# Shaping a nanobody against a VOC family protein

A histidine sits between an asparagine and a proline on one loop of our target, a VOC family protein from the Bacteroidota/Chlorobiota group. The starting nanobody is modelled against this loop and the neighboring strands. Every structure and binding effect here is a computational prediction, with no experimental measurement behind it.

Target: MAKVVHFEIPAEDPKRAVEFFSTVFGWKFNRWGENNDYYLTESGPKEEPGIEGAIMKWNHPDQPIVNTIQVEDIESTLKLIEENGGEIVVPLQTIPGVGKHCYFKDPSGFLHGAMEPEME

Starting nanobody: EVQLVESGGGLVQPGGSLRLSCAASGYTGIILTMGWYRQAPGKGREFVAAIFYWGSTAYADSVKGRFTISRDNSKNTVYLQMNSLRAEDTAVYYCAADVPFRGGYNYWGQGTQVTVSS

This is the structural model for those sequences.
């Protein structure tokens, strides 16, 4: 089964965006690393349904919200994406501590991520 | 860690042209977004232009039609061709970069001065 496991919300001013979601929805945030504008969400207890994601600094005003889908076999998934009208727009790469990740466009042109997590 | 080094700034007359470059080093992975911001004296930092890894671009309204951003992914280098320069374009121009997925690193260069004056 493949589920959305992460979302990325880009913002011109991430601290103001963090304040908005904290005030309106009660979300809490932790920075990813010491010197970046990438804020991981804590929006509820792990036992409750829902997913966690991030708010991050944009460098492109048209940068979209991106959901990332976790898959068991990312290389087979890339082939299926291309065979079914998708386009890999950022090639597969290994991200230390996370796993293998790519960005793709679906046949409607919307941007998504796909990942295979690091084995423990 | 990404290190960004700008070049190409200088003094130019109104109507002139400059080409800025920014090279990223110290990083062997993919840089998702590269772009330019500028800051005039006594003002805040303002978005100028950006380009995604796959070539999609965005521009501030004040520079559309005059500035062109491009990138060379094999060199992790971004360029800003600035034509029809005006006095209002006078600023320190900063290169910026972001990395894919759980990046959130906003890497900035030291800036390069562009001065448009007769």
């Amino acid at each position: 089964m493949a589920k959305v496991v992460h979302f990325e919300i880009p913002a011109e001013d991430p601290k103001r965006a963090v304040e908005f979601f904290s005030t309106v929805f009660g979300w809490k945030f932790n920075r990813w690393g010491e010197n970046n504008d990438y804020y991981l969400t804590e929006s509820g207890p792990k036992e409750e349904p829902g997913i966690e994601g991030a708010i991050m600094k944009w460098n492109h005003p048209d940068q979209p919200i991106v959901n990332t889908i976790q898959v068991e076999d990312i290389e087979s998934t890339l082939k299926l994406i291309e065979e079914n009208g998708g386009e890999i727009v950022v090639p597969l790469q290994t991200i230390p501590g996370v796993g293998k990740h790519c960005y793709f466009k679906d046949p409607s042109g919307f941007l998504h991520g796909a990942m295979e997590p690091e084995m423990e | 860690e990404v290190q960004l080094v700008e070049s190409g700034g200088g003094l130019v007359q109104p109507g002139g042209s400059l080409r800025l470059s920014c090279a990223a080093s110290g990083y062997t992975g993919i840089i998702l977004t590269m772009g330019w911001y500028r800051q005039a004296p006594g003002k805040g930092r303002e978005f100028v232009a950006a380009i995604f890894y796959w070539g999609s671009t965005a521009y501030a309204d004040s520079v559309k039609g005059r500035f062109t951003i491009s990138r060379d992914n094999s060199k992790n280098t971004v360029y800003l061709q600035m034509n029809s320069l005006r006095a209002e374009d006078t600023a320190v121009y900063y290169c910026a970069a972001d990395v894919p997925f759980r990046g959130g690193y906003n890497y900035w260069g030291q800036g390069t001065q562009v001065t448009v004056s007769s």

Numbering runs sequentially along each chain, without an antibody scheme. Residues belong to the nanobody unless labelled as the target's. Each design modifies the current lead, initially the starting sequence, and is compared with it.

Design 1 combines F52M and T57Y in CDR2 with A96S in CDR3. F52 rests against target H60 and Q63, while T57 grazes target H60 and A96 grazes target N59. Predicted binding is much weaker. No reliable pose emerges; losing the ring at 52 may matter, but the substitutions cannot be separated.

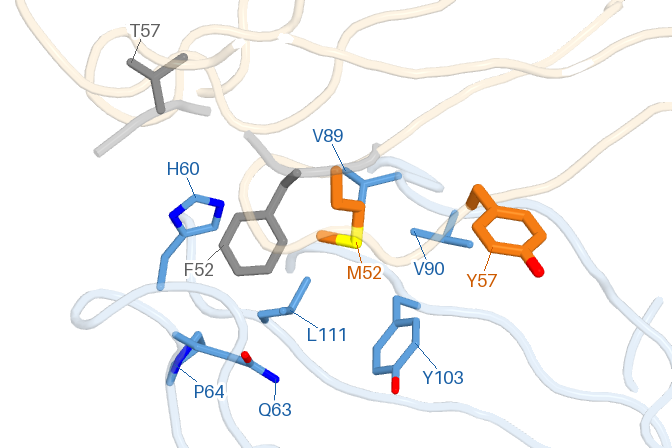
F52M and T57Y near target H60 and Q63, with old side chains gray, new ones orange and target residues blue. Only one of the repeated predictions is pictured each time, with dashes for its possible hydrogen bonds; some don't hold up in repeat predictions, and the text doesn't count them.

Design 2 makes L32F and T33D in CDR1, plus Y105K in CDR3. L32 meets target Y103, T33 meets target N59, and Y105 brushes target N36. This is a far poorer predicted binder, with no convincing placement. Extra bulk at 32 or a charge at 33 could disturb the fit.

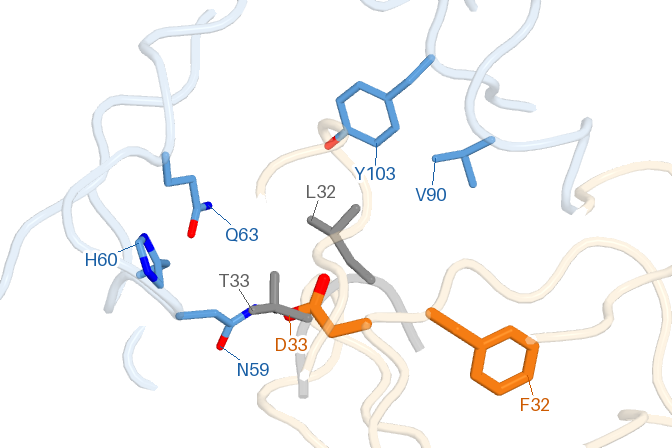
L32F and T33D with target N59, H60 and Y103.

Design 3 tries F52Y, T57P and Y105F, again replacing the ring against target H60 and Q63 and the light contacts with target H60 and N36. Computed binding goes up, making this the current lead. In a shifted pose, Y52 both packs against and hydrogen bonds to target H60, F105 contacts target N59 with a backbone hydrogen bond, and P57 has no lasting contact. G104 also pairs with the backbone of target K57. Keeping a ring while adding a hydroxyl plausibly suits the histidine, though credit is shared.

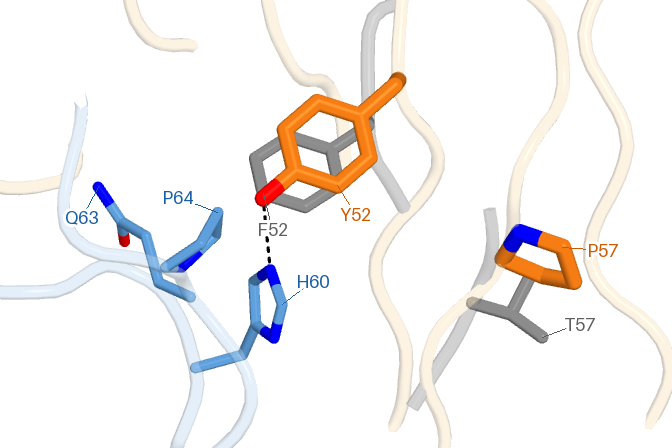
F52Y and T57P beside target H60, Q63 and P64.

Design 4 brings L32Y, P100F and F105T. L32 touches target Y103, CDR3's P100 touches target I95 and Y103, and F105 lies against target N59. The set is expected to reduce affinity sharply. The pose moves: Y32 adds target V90, F100 keeps only target I95, and T105 leaves target N59. Hydrogen bonds from Y52 and D98 vanish, suggesting that the new rings pull the nanobody out of register.

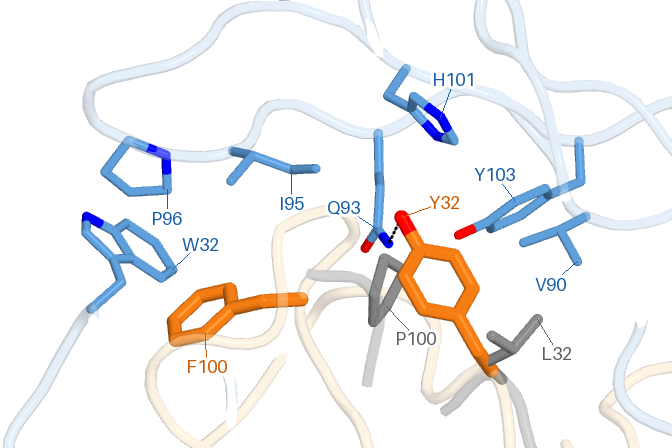
L32Y and P100F among target V90, I95 and Y103.

Design 5 pairs G29N in CDR1 with F101S and G103Y in CDR3. G29 skims target Q93, F101 nestles among target H6, W32, I95, V98 and H101, and G103's backbone bonds to target N36. Computed binding falls steeply, and the complex has no dependable pose. Serine probably cannot fill the phenylalanine's largely aromatic and hydrophobic pocket, although the other substitutions may contribute.

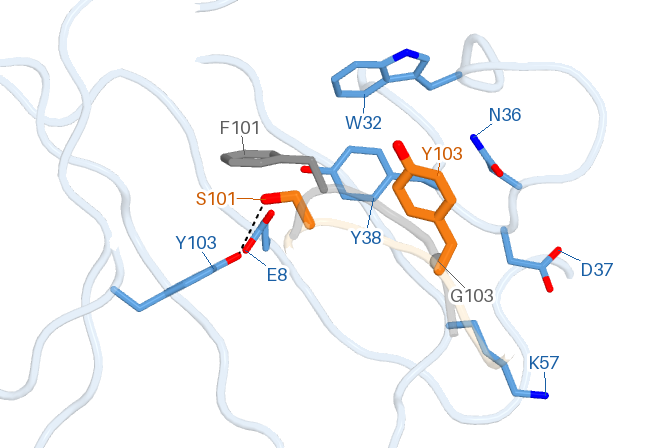
F101S and G103Y with target W32, N36 and Y38.

Design 6 alters CDR3 through D98S, F105Y and N106D. D98 and F105 both hydrogen bond to target N59, while N106 lightly touches target N36. The result is a better predicted binder and becomes the current lead. S98 keeps its bond, Y105 bonds to the backbone of target N59, T33 joins them against that residue, and D106 stays peripheral. Neutral hydroxyl groups may suit this asparagine well.

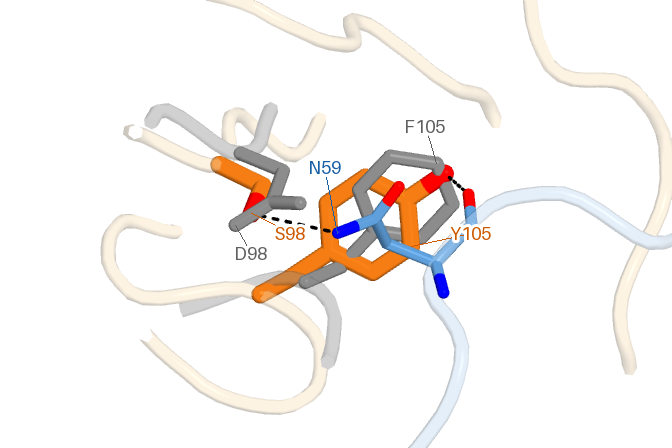
F105Y and D98S around target N59.

Design 7 introduces I30S in CDR1 and D106Q. I30 lies on target V90, P91 and Q93, bonding to the last through its backbone; D106 just reaches target N35. Predicted binding is stronger, and both substitutions enter the current lead. S30 keeps only the backbone bond, Q106 makes no steady contact, and G103 regains the bond to target N36 that design 6 lost. Removing a charge near the target's acidic loop could help, but the contacts leave the cause open.

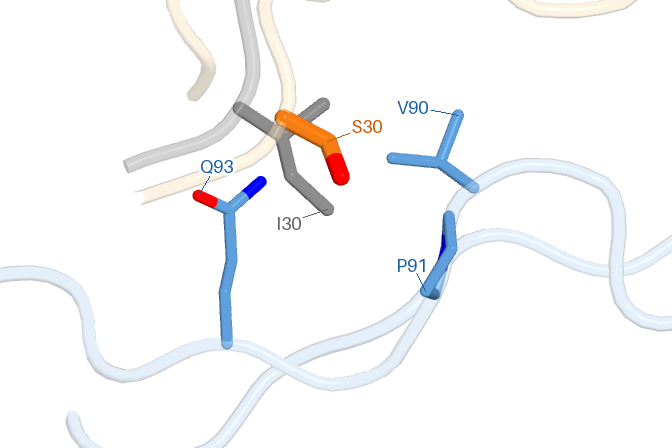
I30S beside target V90, P91 and Q93.

Design 8 tests S30I, Y53F and R102K. S30 bonds to target Q93, CDR2's Y53 covers target V90 and P91, and CDR3's R102 brushes several residues, including target Y38. Computed binding is essentially unchanged, so the current lead stays. I30 recovers its packing, F53 covers the same patch, and K102 remains loosely engaged. Neither bulk at 30 nor the hydroxyl at 53 appears essential.

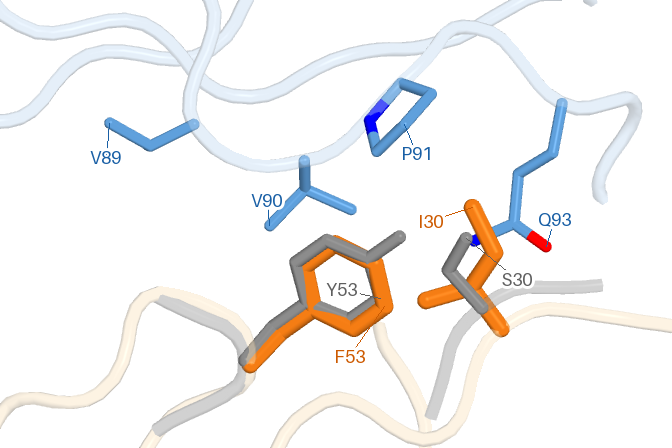
S30I and Y53F against target V90, P91 and Q93.

Design 9 carries F101P, G103R and Y105R. F101 occupies its pocket, now including target Y38, while G103 and Y105 bond to target N36 and N59. It is far inferior by the score and yields no trustworthy pose. Two contacting rings disappear together, and proline also constrains the loop, so several causes are possible.

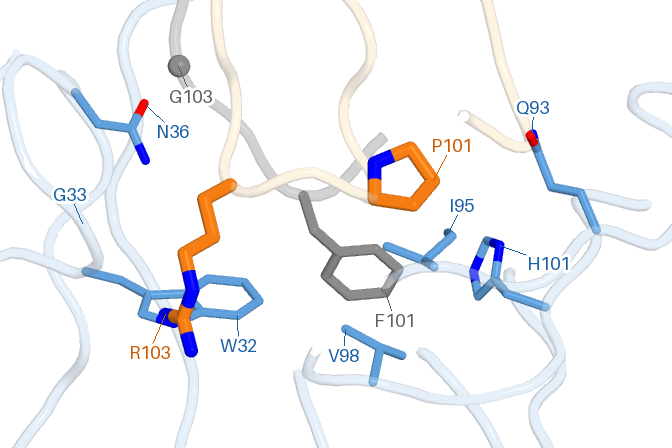
F101P and G103R, laid onto the earlier design's pose, near target W32, N36, I95 and H101.

Design 10 consists of Y52I, S98R and G104D. Y52 leans on target H60, S98 bonds to target N59, and G104 pairs with target K57, backbone to backbone. Predicted affinity drops heavily, with no credible placement. Arginine may crowd the asparagine, and isoleucine lacks a flat face for the histidine.

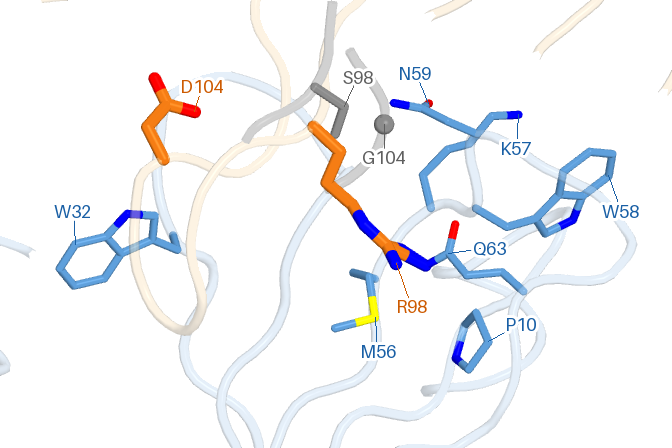
S98R and G104D near target K57, W58 and N59.

Design 11 applies A50L in CDR2 alongside S98Y and G103E. A50 only just reaches target N59 and H60; S98 and G103 bond to target N59 and N36. A much poorer predicted binder results, again without a reliable pose. All three side chains grow, and space around target N59 may simply run out.

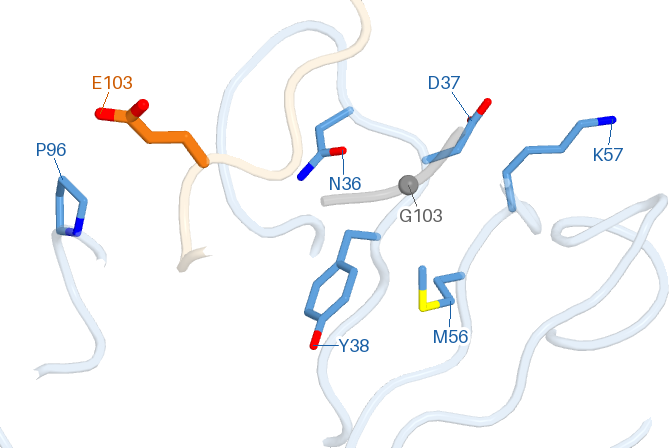
G103E, laid onto the earlier design's pose, near target N36, D37 and Y38.

Design 12 makes L32T and G104A, at residues that meet target Y103 and K57 respectively. Computed binding goes down. Both contacts survive and A104 adds packing on target K57, but F101 loses target W32. The methyl group may nudge CDR3, or threonine may cover the tyrosine less well than leucine.

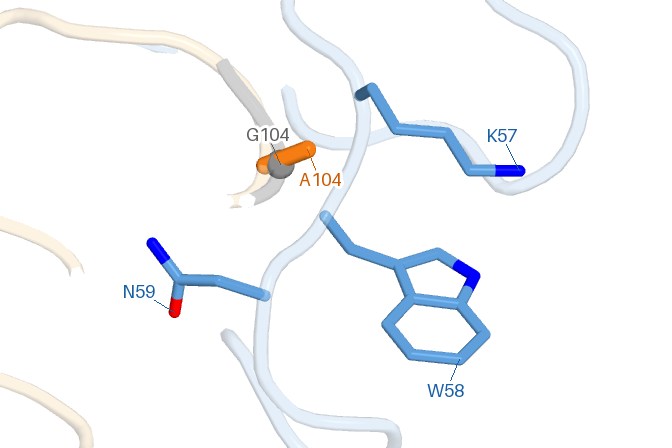
G104A beside target K57, W58 and N59.

Design 13 joins Y52L with P100I. Y52 contacts target H60, and P100 contacts target I95 and Y103. Predicted binding is far weaker. L52 still meets the histidine and I100 adds target H101, yet T33, S98 and F101 each lose some packing. Every non-aromatic residue tried at 52 has accompanied a large loss, which points toward Y52L without isolating it.

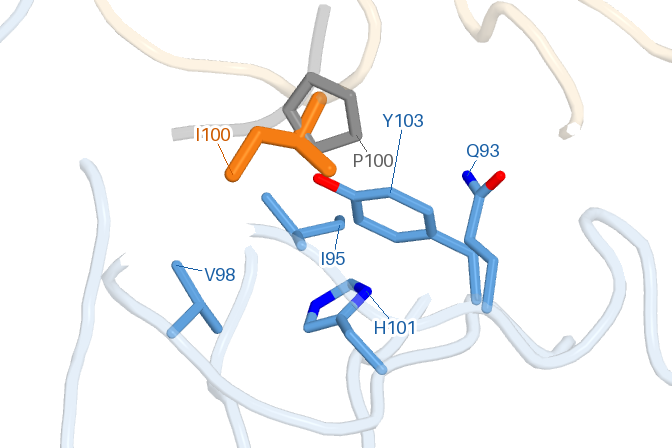
P100I among target I95, H101 and Y103.

Design 14 reworks CDR3 with P100L, G103L and G104S. P100 sits on target I95 and Y103, and the glycines make backbone bonds to target N36 and K57. Predicted affinity holds about level, leaving the current lead in place. The pose shifts and both bonds go, but L100 adds target H101, L103 finds target D37 and Y38, and S104 meets target W32. New packing seems to offset the lost bonds, so neither glycine is indispensable.

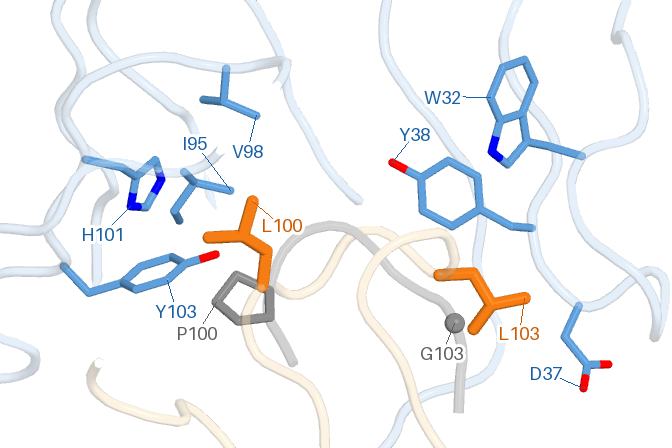
P100L and G103L with target D37, Y38, I95 and Y103.

Design 15 combines T33Y, A50L and W54Q. T33 bonds to target N59 and touches target H60, A50 grazes both, and CDR2's W54 spreads over target V89, V90, K105 and L111. These substitutions are expected to reduce affinity greatly, and no convincing pose forms. Glutamine likely suits that hydrophobic patch poorly, while the other two could crowd the loop.

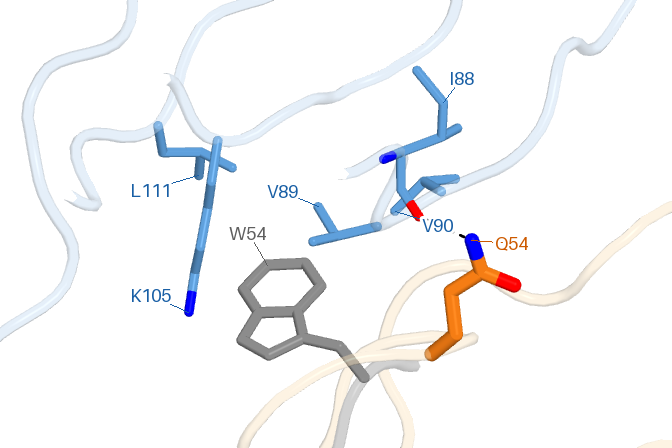
W54Q near target V89, V90, K105 and L111.

Design 16 uses S56R and A58S in CDR2, with G103Y. The backbones of S56 and G103 bond to target H60 and N36, and A58 touches target P61. Computed binding drops a long way. R56 makes no steady contact, S58 meets target H60, and Y103 only skims target W32 and N35. G104 also loses its bond to target K57, so the design apparently gives up backbone bonds for little new packing.

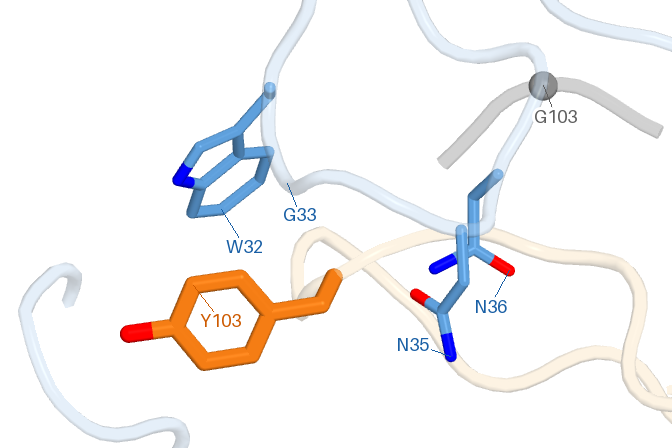
G103Y, with the old binder laid onto the new pose, near target W32, N35 and N36.

Design 7 is the best overall, a far better predicted binder than the start, with a confidently modelled interface. It carries I30S, F52Y, T57P, D98S and N106Q; position 105 has returned to tyrosine.

Final nanobody: EVQLVESGGGLVQPGGSLRLSCAASGYTGSILTMGWYRQAPGKGREFVAAIYYWGSPAYADSVKGRFTISRDNSKNTVYLQMNSLRAEDTAVYYCAASVPFRGGYQYWGQGTQVTVSS

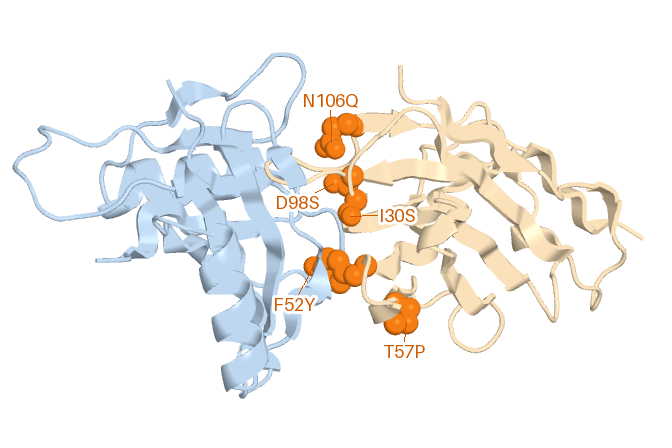
The final complex, with the target pale blue, the nanobody pale orange and side chains that differ from the start as orange spheres.

What does this target want? The predictions favor hydrogen-bonding partners around target N59, supplied by compact T33 and S98 and by Y105, with an aromatic ring at 52 against target H60. They favor keeping F101 in the pocket lined by target W32, I95 and H101, W54 over target V89, V90 and L111, a ring at 53 on target P91, and leucine at 32 against target Y103. Serine suffices at 30, where the bond comes from the backbone. Glycines at 103 and 104 preserve bonds to target N36 and K57, although a repacked loop fares similarly.

The predictions discourage large side chains at 33, 50 and 98, rings at 32 and 100, charge or tyrosine at 103, and giving up the aromatics at 52, 54 or 101. Because substitutions always came in groups, each of these preferences remains an inference.